# Sequence changes in a nanobody against a GrpB family protein from Priestia

Target, GrpB family protein from Priestia (possibly one domain of it): MLGLERGLVKLEPYNDKWSKLFDEERELLSSRLKELIIAIEHVGSTSIEGLFAKPIIDIAIGVSSLDVIIKLKEKVKALGYVEVPVSIEGKHVFARYNEKKITHFLHVMIYNQSLWIDQISFRDYLRSDPDAKIEY

Starting nanobody, numbered sequentially along the chain: DVQLVESGGGVVQPGGSLRLSCVASGYTFRFLLMGWYRQAPGKEREKVAHILVFNIISYADSAKGRFTISRDESKNTVYLQMNSLRPEDTAAYYCRAVTRGPLITYWGQGTLVTVSS

This is the structural model for those sequences.
Amino acid sequence: MLGLERGLVKLEPYNDKWSKLFDEERELLSSRLKELIIAIEHVGSTSIEGLFAKPIIDIAIGVSSLDVIIKLKEKVKALGYVEVPVSIEGKHVFARYNEKKITHFLHVMIYNQSLWIDQISFRDYLRSDPDAKIEY
Amino acid sequence: DVQLVESGGGVVQPGGSLRLSCVASGYTFRFLLMGWYRQAPGKEREKVAHILVFNIISYADSAKGRFTISRDESKNTVYLQMNSLRPEDTAAYYCRAVTRGPLITYWGQGTLVTVSS
């Protein structure tokens, strides 16, 4: 089951369907945002096989510039995403709800800059090191 | 080429303190991970502590409450403050660093810590 009420912390065992749910959202986002995005990646704990995770799909979206993010905001709003305030410069976060539960987060940032590289490298590290999963 | 040089090891009495340092050279970007591992004679190498990106710090159970890991990103240096040392902390201590994209692991040569009365 996907989704978690705002403000709750509940971890679930890894669910094989999370990868497929990411693929479905990636296809939707790609079709609607195509020329605005450079890359879409499954990130966060649901992207790590075997890891207990909040049942929320975290998606990293890489764009070419901050100007693109302005256009992207309008398009993702039409898909049901609502912007969430964050204090990280250069990162914009959007949440999609099903009823009262958050099901997806979009993390929008400039492709291949430090924030992007940190996010992807961290995910790749957790995928490759069984001991790292225990501490995450 | 990336090189890691540890320092600060030595011989101390039980209850004593040591501060280990590890300086990285040959890599101008922030590492994904820097940390400390140790290996006692006849035993496998084990994690002591590490710092990941996003300031995520992890300690082995044996180190919690006694050891503190910290990092100076401007110098690509990681430290391990070891307090309340016990004989079972006797080991060679190794620095580990993992680069960002691609993920490449580097090890230092080790620094010996001996806790003995």

All structures here, and all changes in binding, are computed by a model that scores predicted interfaces; none is measured.

## L52→Y, I56→L and P102→L

Two of these mutations lie in CDR2 of the nanobody and one in CDR3. In the starting design, L52 packs against the target's Y125 and I56 against the target's F122, while P102 has no lasting contact with the target. Together, the three mutations probably improve binding, and the candidate becomes the incumbent. Y52 now reaches the target's F122 as well as Y125, L56 keeps its contact with F122, and L102 still touches nothing steadily. Elsewhere, the binder's R30 gains a hydrogen bond to the target's S114, and L103 loses its contact with S121. The broad aromatic ring of Y52 may suit the target's own aromatic residues, but the three mutations are not separated.

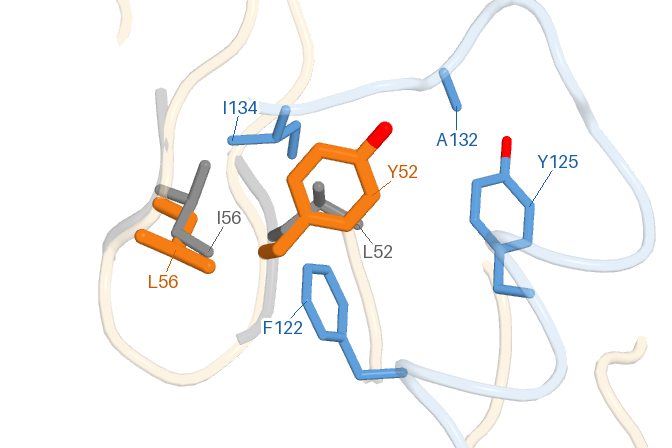
L52→Y and I56→L near the target's F122, Y125, A132 and I134, with the old side chains in gray, the new ones in orange and the target's residues in blue. These views use one predicted model apiece and draw its polar contacts as dashes; a bond that most other predictions lack is treated as absent in the text.

## L32→Q, L33→S and L56→T

All three positions are leucines in the incumbent. In CDR1, L32 packs against the target's S121, F122 and Y125, and L33 against Y125; in CDR2, L56 covers F122. This variant is built from the incumbent and, toward the target, is predicted to be by far the weaker binder. The incumbent stays. The model finds no reliable placement for the variant, so there are no new contacts to compare. A likely reason is that three greasy side chains facing a largely aromatic surface all become polar at once, though the share of each is unknown.

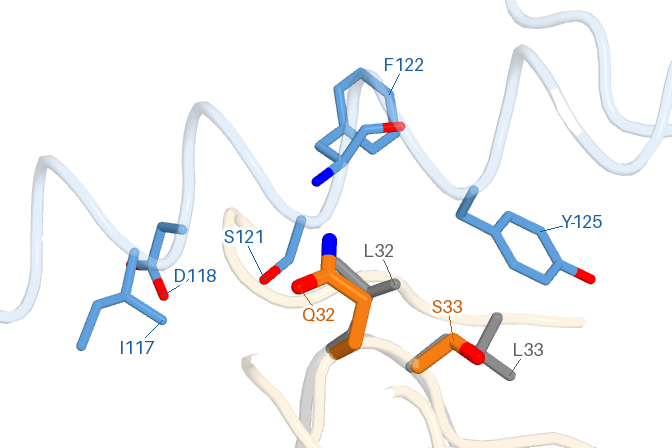
L32→Q and L33→S, laid onto the earlier design's pose, near the target's I117, D118, S121, F122 and Y125.

## F54→H and G101→A

F54, in CDR2, lies against the target's D118, Q119 and F122. G101, in CDR3, uses its backbone to hydrogen-bond with the target's S121. Our model suggests that this pair of mutations severely hinders recognition of the target, and the incumbent is kept. Again the predicted pose is too uncertain to yield contacts. Histidine is more polar than phenylalanine and may be a poorer partner for F122, while alanine adds a side chain where glycine has none; the candidate does not show which matters more.

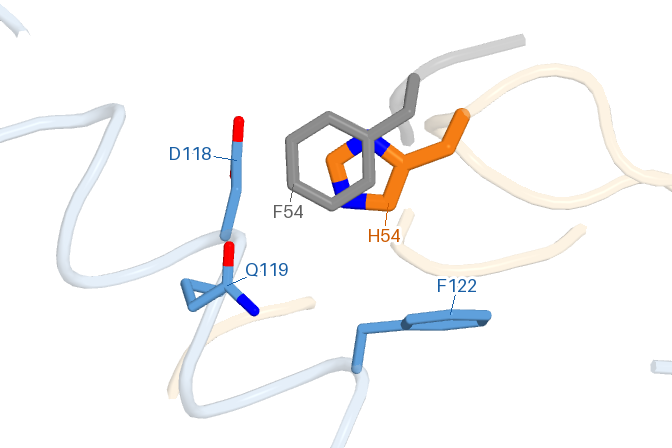
F54→H near the target's D118, Q119 and F122.

## R100→S

R100 is a busy CDR3 residue. It forms a salt bridge with the target's D118, hydrogen-bonds to both the side chain and the backbone of S114, and packs against I117, D118 and S121. The predicted outcome of R100→S for engagement of the target is an improvement, and the serine version becomes the incumbent. S100 keeps only a hydrogen bond to D118, while the binder's R30 now packs against S114 instead of hydrogen-bonding to it. A gain from so many lost contacts is surprising. One possible reason is charge: R30 also pairs with D118, and removing R100 leaves one positive side chain, not two, at that single acid.

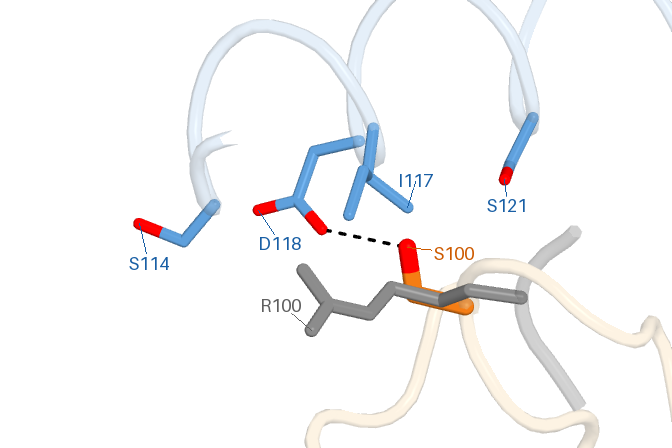
R100→S near the target's S114, I117, D118 and S121.

## L56→I and S100→R

This candidate returns both positions to their starting residues. In the incumbent, L56 packs against the target's F122 and I134, and S100 hydrogen-bonds to D118. On this prediction, the two mutations together would make binding weaker, so the incumbent remains. I56 keeps F122 but loses I134. R100 recovers its salt bridge with D118, its hydrogen bonds to S114 and its packing against I117, D118 and S121, and R30 returns to hydrogen-bonding with S114. The result agrees with the idea that two arginines crowd positive charge around D118, although the change at position 56 may contribute too.

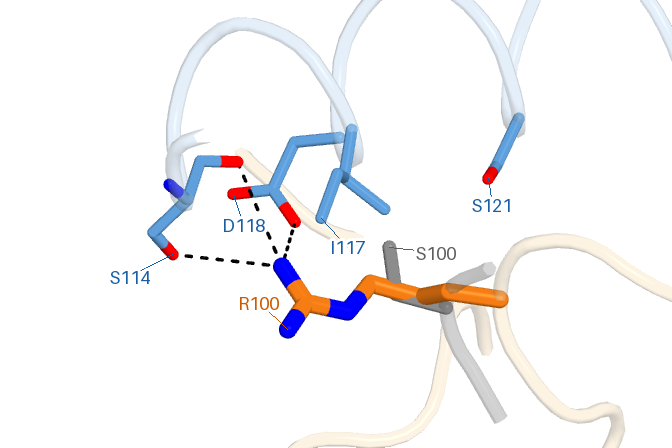
S100→R near the target's S114, I117, D118 and S121.

## R30→V

R30, in CDR1, forms a salt bridge with the target's D118 and packs against S114. R30→V probably impairs binding, and the incumbent is unchanged. V30 has no steady contact with the target. The likely reason is simple: valine carries no charge, so it cannot replace the attraction between arginine and the acidic D118.

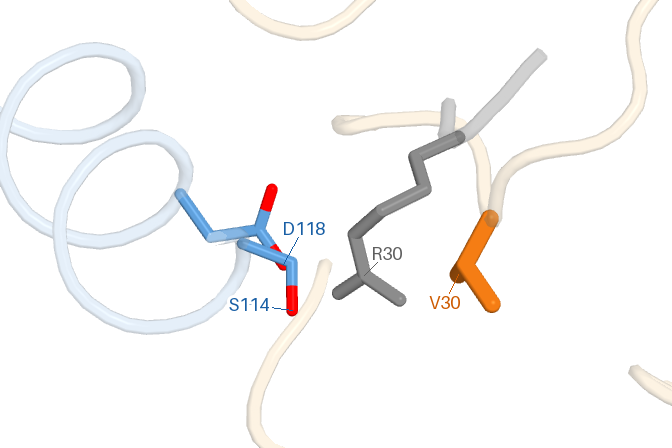
R30→V near the target's S114 and D118.

## L33→N and L56→W

L33 packs against the target's Y125 from CDR1, and L56 against F122 and I134 from CDR2. This variant, built from the incumbent, is predicted to be by far the weaker binder toward the target, and it is set aside. No dependable pose emerges, so the fate of these contacts is unknown. Asparagine offers a polar group to Y125 where leucine offered a greasy one, and tryptophan is much bulkier than leucine; either change, or both, could be at fault.

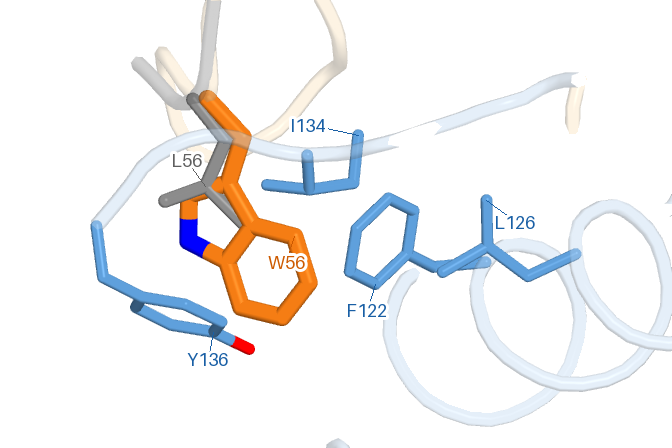
L56→W, laid onto the earlier design's pose, near the target's F122, L126, I134 and Y136.

## R30→L, F54→W and S100→T

In the incumbent, R30 pairs with the target's D118 and packs against S114, F54 packs against D118 and Q119, and S100 hydrogen-bonds to D118. All three positions therefore meet at the same acidic residue. Our model suggests that changing them together severely hinders recognition of the target, and the incumbent stands. The model does not settle on a pose. Leucine, like valine, cannot form a salt bridge with D118, which is a probable part of the loss; the effects of F54→W and S100→T cannot be told apart from it.

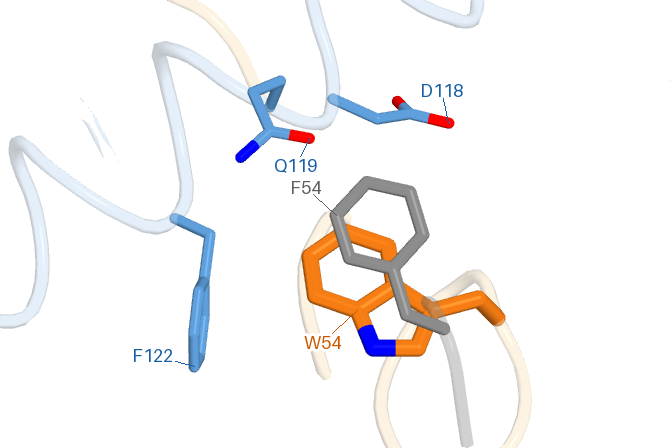
F54→W near the target's D118, Q119 and F122.

## S58→N and Y59→T

Neither of these neighboring CDR2 residues makes a steady contact with the target in the incumbent. The predicted outcome of the pair for engagement of the target is a loss, and the incumbent carries on. N58 does gain a hydrogen bond, from its side chain to the backbone of the target's K133, while T59 still touches nothing steadily. The contacts thus fail to explain the result. Replacing the large Y59 may cost something within the binder itself, but this candidate cannot show it.

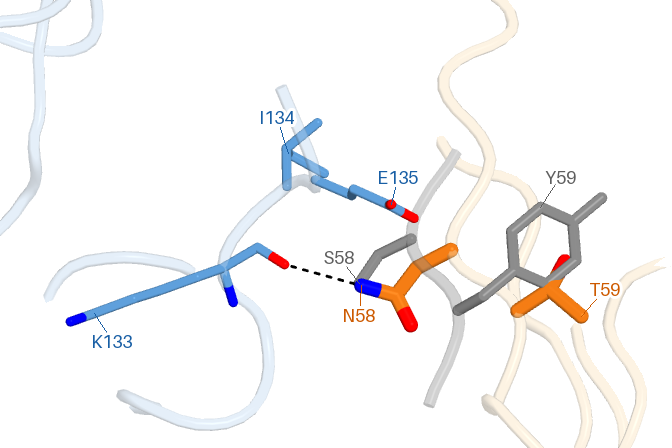
S58→N and Y59→T near the target's K133, I134 and E135.

## G101→N

G101 sits in CDR3, where its backbone hydrogen-bonds with the target's S121. On this prediction, G101→N would make binding weaker, and glycine is retained. The backbone hydrogen bond survives, and N101 even adds packing against the target's I117, so the contact list alone does not account for the loss. The added bulk of a side chain may be unwelcome at this position.

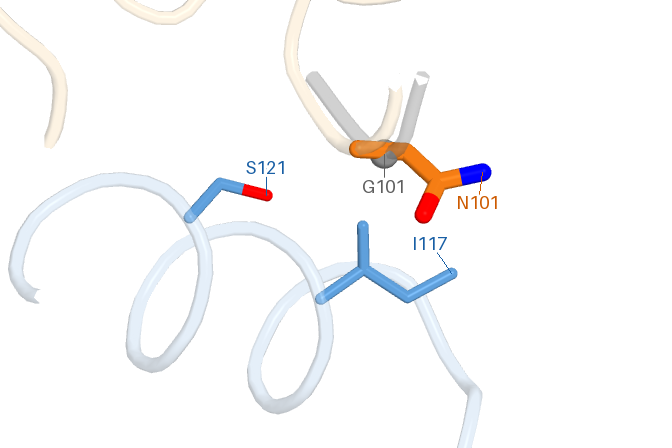
G101→N near the target's I117 and S121.

## L32→I and S58→E

L32, in CDR1, packs against the target's S121, F122 and Y125, whereas S58, in CDR2, has no steady contact. Together, L32→I and S58→E probably improve binding, and this candidate becomes the incumbent. I32 keeps S121 and Y125 but gives up F122. E58 packs against the target's A132, K133 and I134, and its side chain hydrogen-bonds to the backbone of K133. L56 also gains contact with Y136. A negative side chain beside the positively charged K133 is a plausible source of the gain, though the two mutations are not tested apart here.

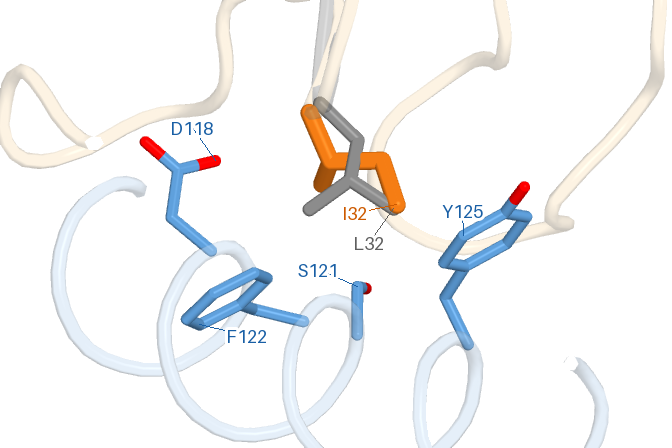
L32→I near the target's D118, S121, F122 and Y125.

## L56→F

In the incumbent, L56 packs against the target's F122 and Y136. The L56→F variant is built from that design and, toward the target, is predicted to be by far the weaker binder; leucine stays. The model gives no trustworthy pose, so the contacts offer no explanation. Phenylalanine is also greasy, so loss of hydrophobic character is not an obvious cause.

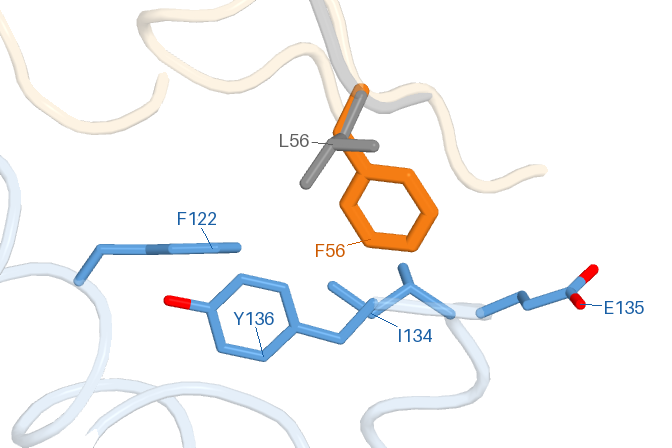
L56→F, laid onto the earlier design's pose, near the target's F122, I134, E135 and Y136.

## L33→Y

L33 packs against the target's Y125 from CDR1. Our model suggests that L33→Y severely hinders recognition of the target, and the incumbent is kept. No firm pose is predicted. Tyrosine is larger than leucine and brings a polar hydroxyl group, either of which may fit badly here, even though an aromatic ring might seem a natural partner for Y125.

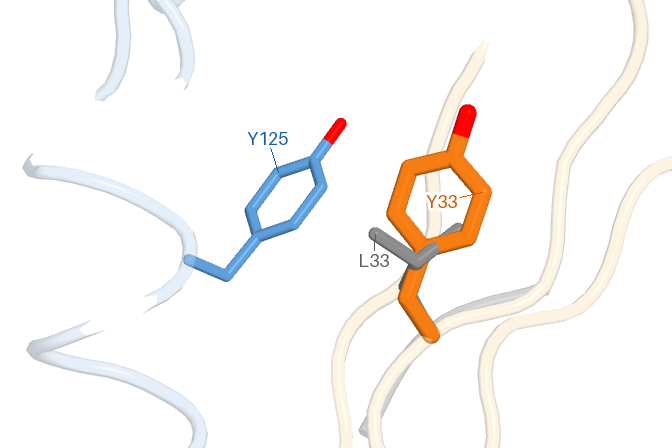
L33→Y, laid onto the earlier design's pose, near the target's Y125.

## E58→Q

E58 packs against the target's A132, K133 and I134 and hydrogen-bonds to the backbone of K133. The predicted outcome of E58→Q for engagement of the target is a loss, and glutamate remains in the incumbent. Q58 keeps the hydrogen bond but not the packing. Because glutamine is nearly the same size as glutamate but uncharged, the result suggests that the negative charge near K133 matters.

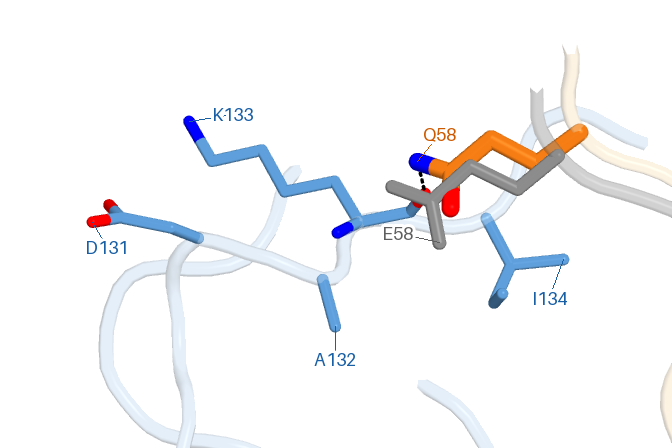
E58→Q near the target's D131, A132, K133 and I134.

## L56→F and I57→R

Here phenylalanine at position 56 is joined by a mutation next door. L56 packs against the target's F122 and Y136, and I57 only grazes I134. On this prediction, the pair would make binding essentially no different, so the incumbent is not replaced. F56 keeps both of L56's contacts, R57 still only grazes I134, and F54 gains contact with L115. Phenylalanine can therefore be accommodated at position 56 in this setting. The slight contact of R57 does not explain why the pair fares so much better than L56→F alone.

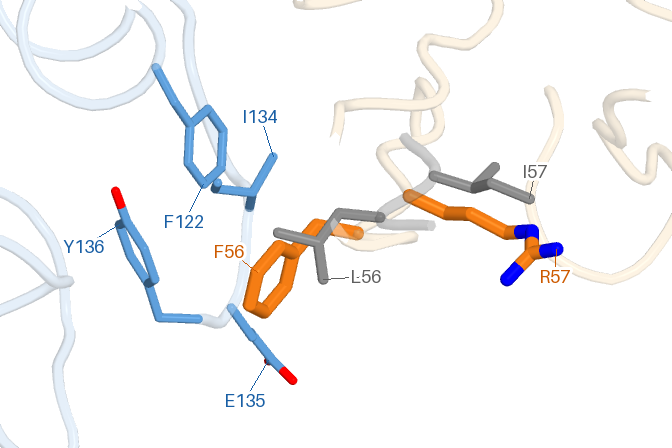
L56→F and I57→R near the target's F122, I134, E135 and Y136.

## F29→S and L56→F

F29, in CDR1, has no steady contact with the target, while L56 again packs against F122 and Y136. Together, these mutations probably impair binding severely, and the incumbent is unchanged. The pose is not resolved with any confidence. Exchanging a large greasy residue for a small polar one could disturb the binder's own CDR1, but L56→F alone is also predicted to do badly, so no separate effect of F29→S can be claimed.

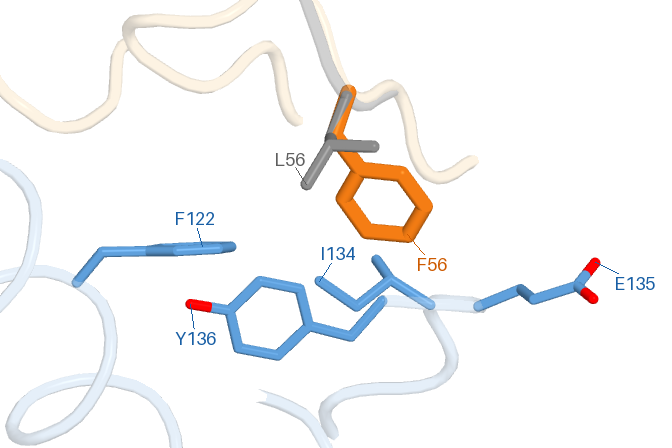
L56→F, laid onto the earlier design's pose, near the target's F122, I134, E135 and Y136.

## E58→H and S100→V

E58 packs against the target's A132, K133 and I134 and hydrogen-bonds to the backbone of K133; S100 hydrogen-bonds to D118. Toward the target, this variant of the incumbent is predicted to be by far the weaker binder, and it is not adopted. H58 packs against E135 instead, and V100 packs against I117 without the hydrogen bond to D118. The binder's K47 gains a salt bridge with E135 and H50 a hydrogen bond to it, but I32 loses Y125 and Y52 loses I134. Losing the negative charge near K133 and the polar group facing D118 may both contribute.

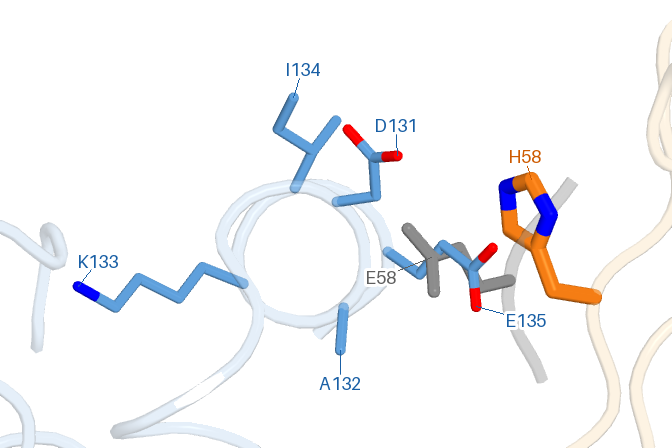
E58→H near the target's D131, A132, K133, I134 and E135.

## The resulting design

The overall best is the incumbent formed by L32→I and S58→E, which also carries L52→Y, I56→L, P102→L and R100→S. It is predicted to bind far better than the starting nanobody.

Final nanobody: DVQLVESGGGVVQPGGSLRLSCVASGYTFRFILMGWYRQAPGKEREKVAHIYVFNLIEYADSAKGRFTISRDESKNTVYLQMNSLRPEDTAAYYCRAVTSGLLITYWGQGTLVTVSS

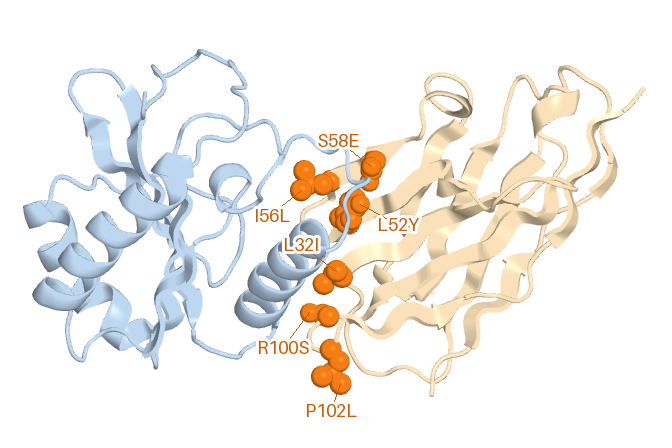
The whole final complex, with the target in pale blue, the binder in pale orange and the side chains that differ from the start as orange spheres.

## What this target wants from a binder

The predictions favor a greasy, partly aromatic binder surface over the target's F122 and Y125, framed by a few well-placed charged and polar groups. Position 33 favors leucine: asparagine and serine appear only in failing combinations, but tyrosine fails alone. Position 32 accepts leucine or isoleucine. Tyrosine at 52 belongs to an improved combination and touches both aromatic residues, so it is a reasonable choice, not a proven one. Phenylalanine at 54 is best kept, since histidine and tryptophan occur only in much weaker candidates, always with other changes.

Position 56 favors leucine. Phenylalanine there depends on its surroundings, being tolerated beside R57 but not alone.

Near D118, the predictions favor one positive side chain, arginine at 30, with a small hydrogen-bonding serine at 100. A second arginine at 100 adds contacts yet is predicted to weaken binding. Near K133, they favor glutamate at 58; glutamine keeps the hydrogen bond but loses ground. Glycine at 101 should stay, as even a side chain that preserves the backbone hydrogen bond to S121 is unfavorable.

The binder's K47, V53, R96, V98 and L103 also touch the target in the final model, but none is varied here, so their importance remains open. The broader lesson is that more contacts do not guarantee better predicted binding: charge, size and polarity must also suit the place.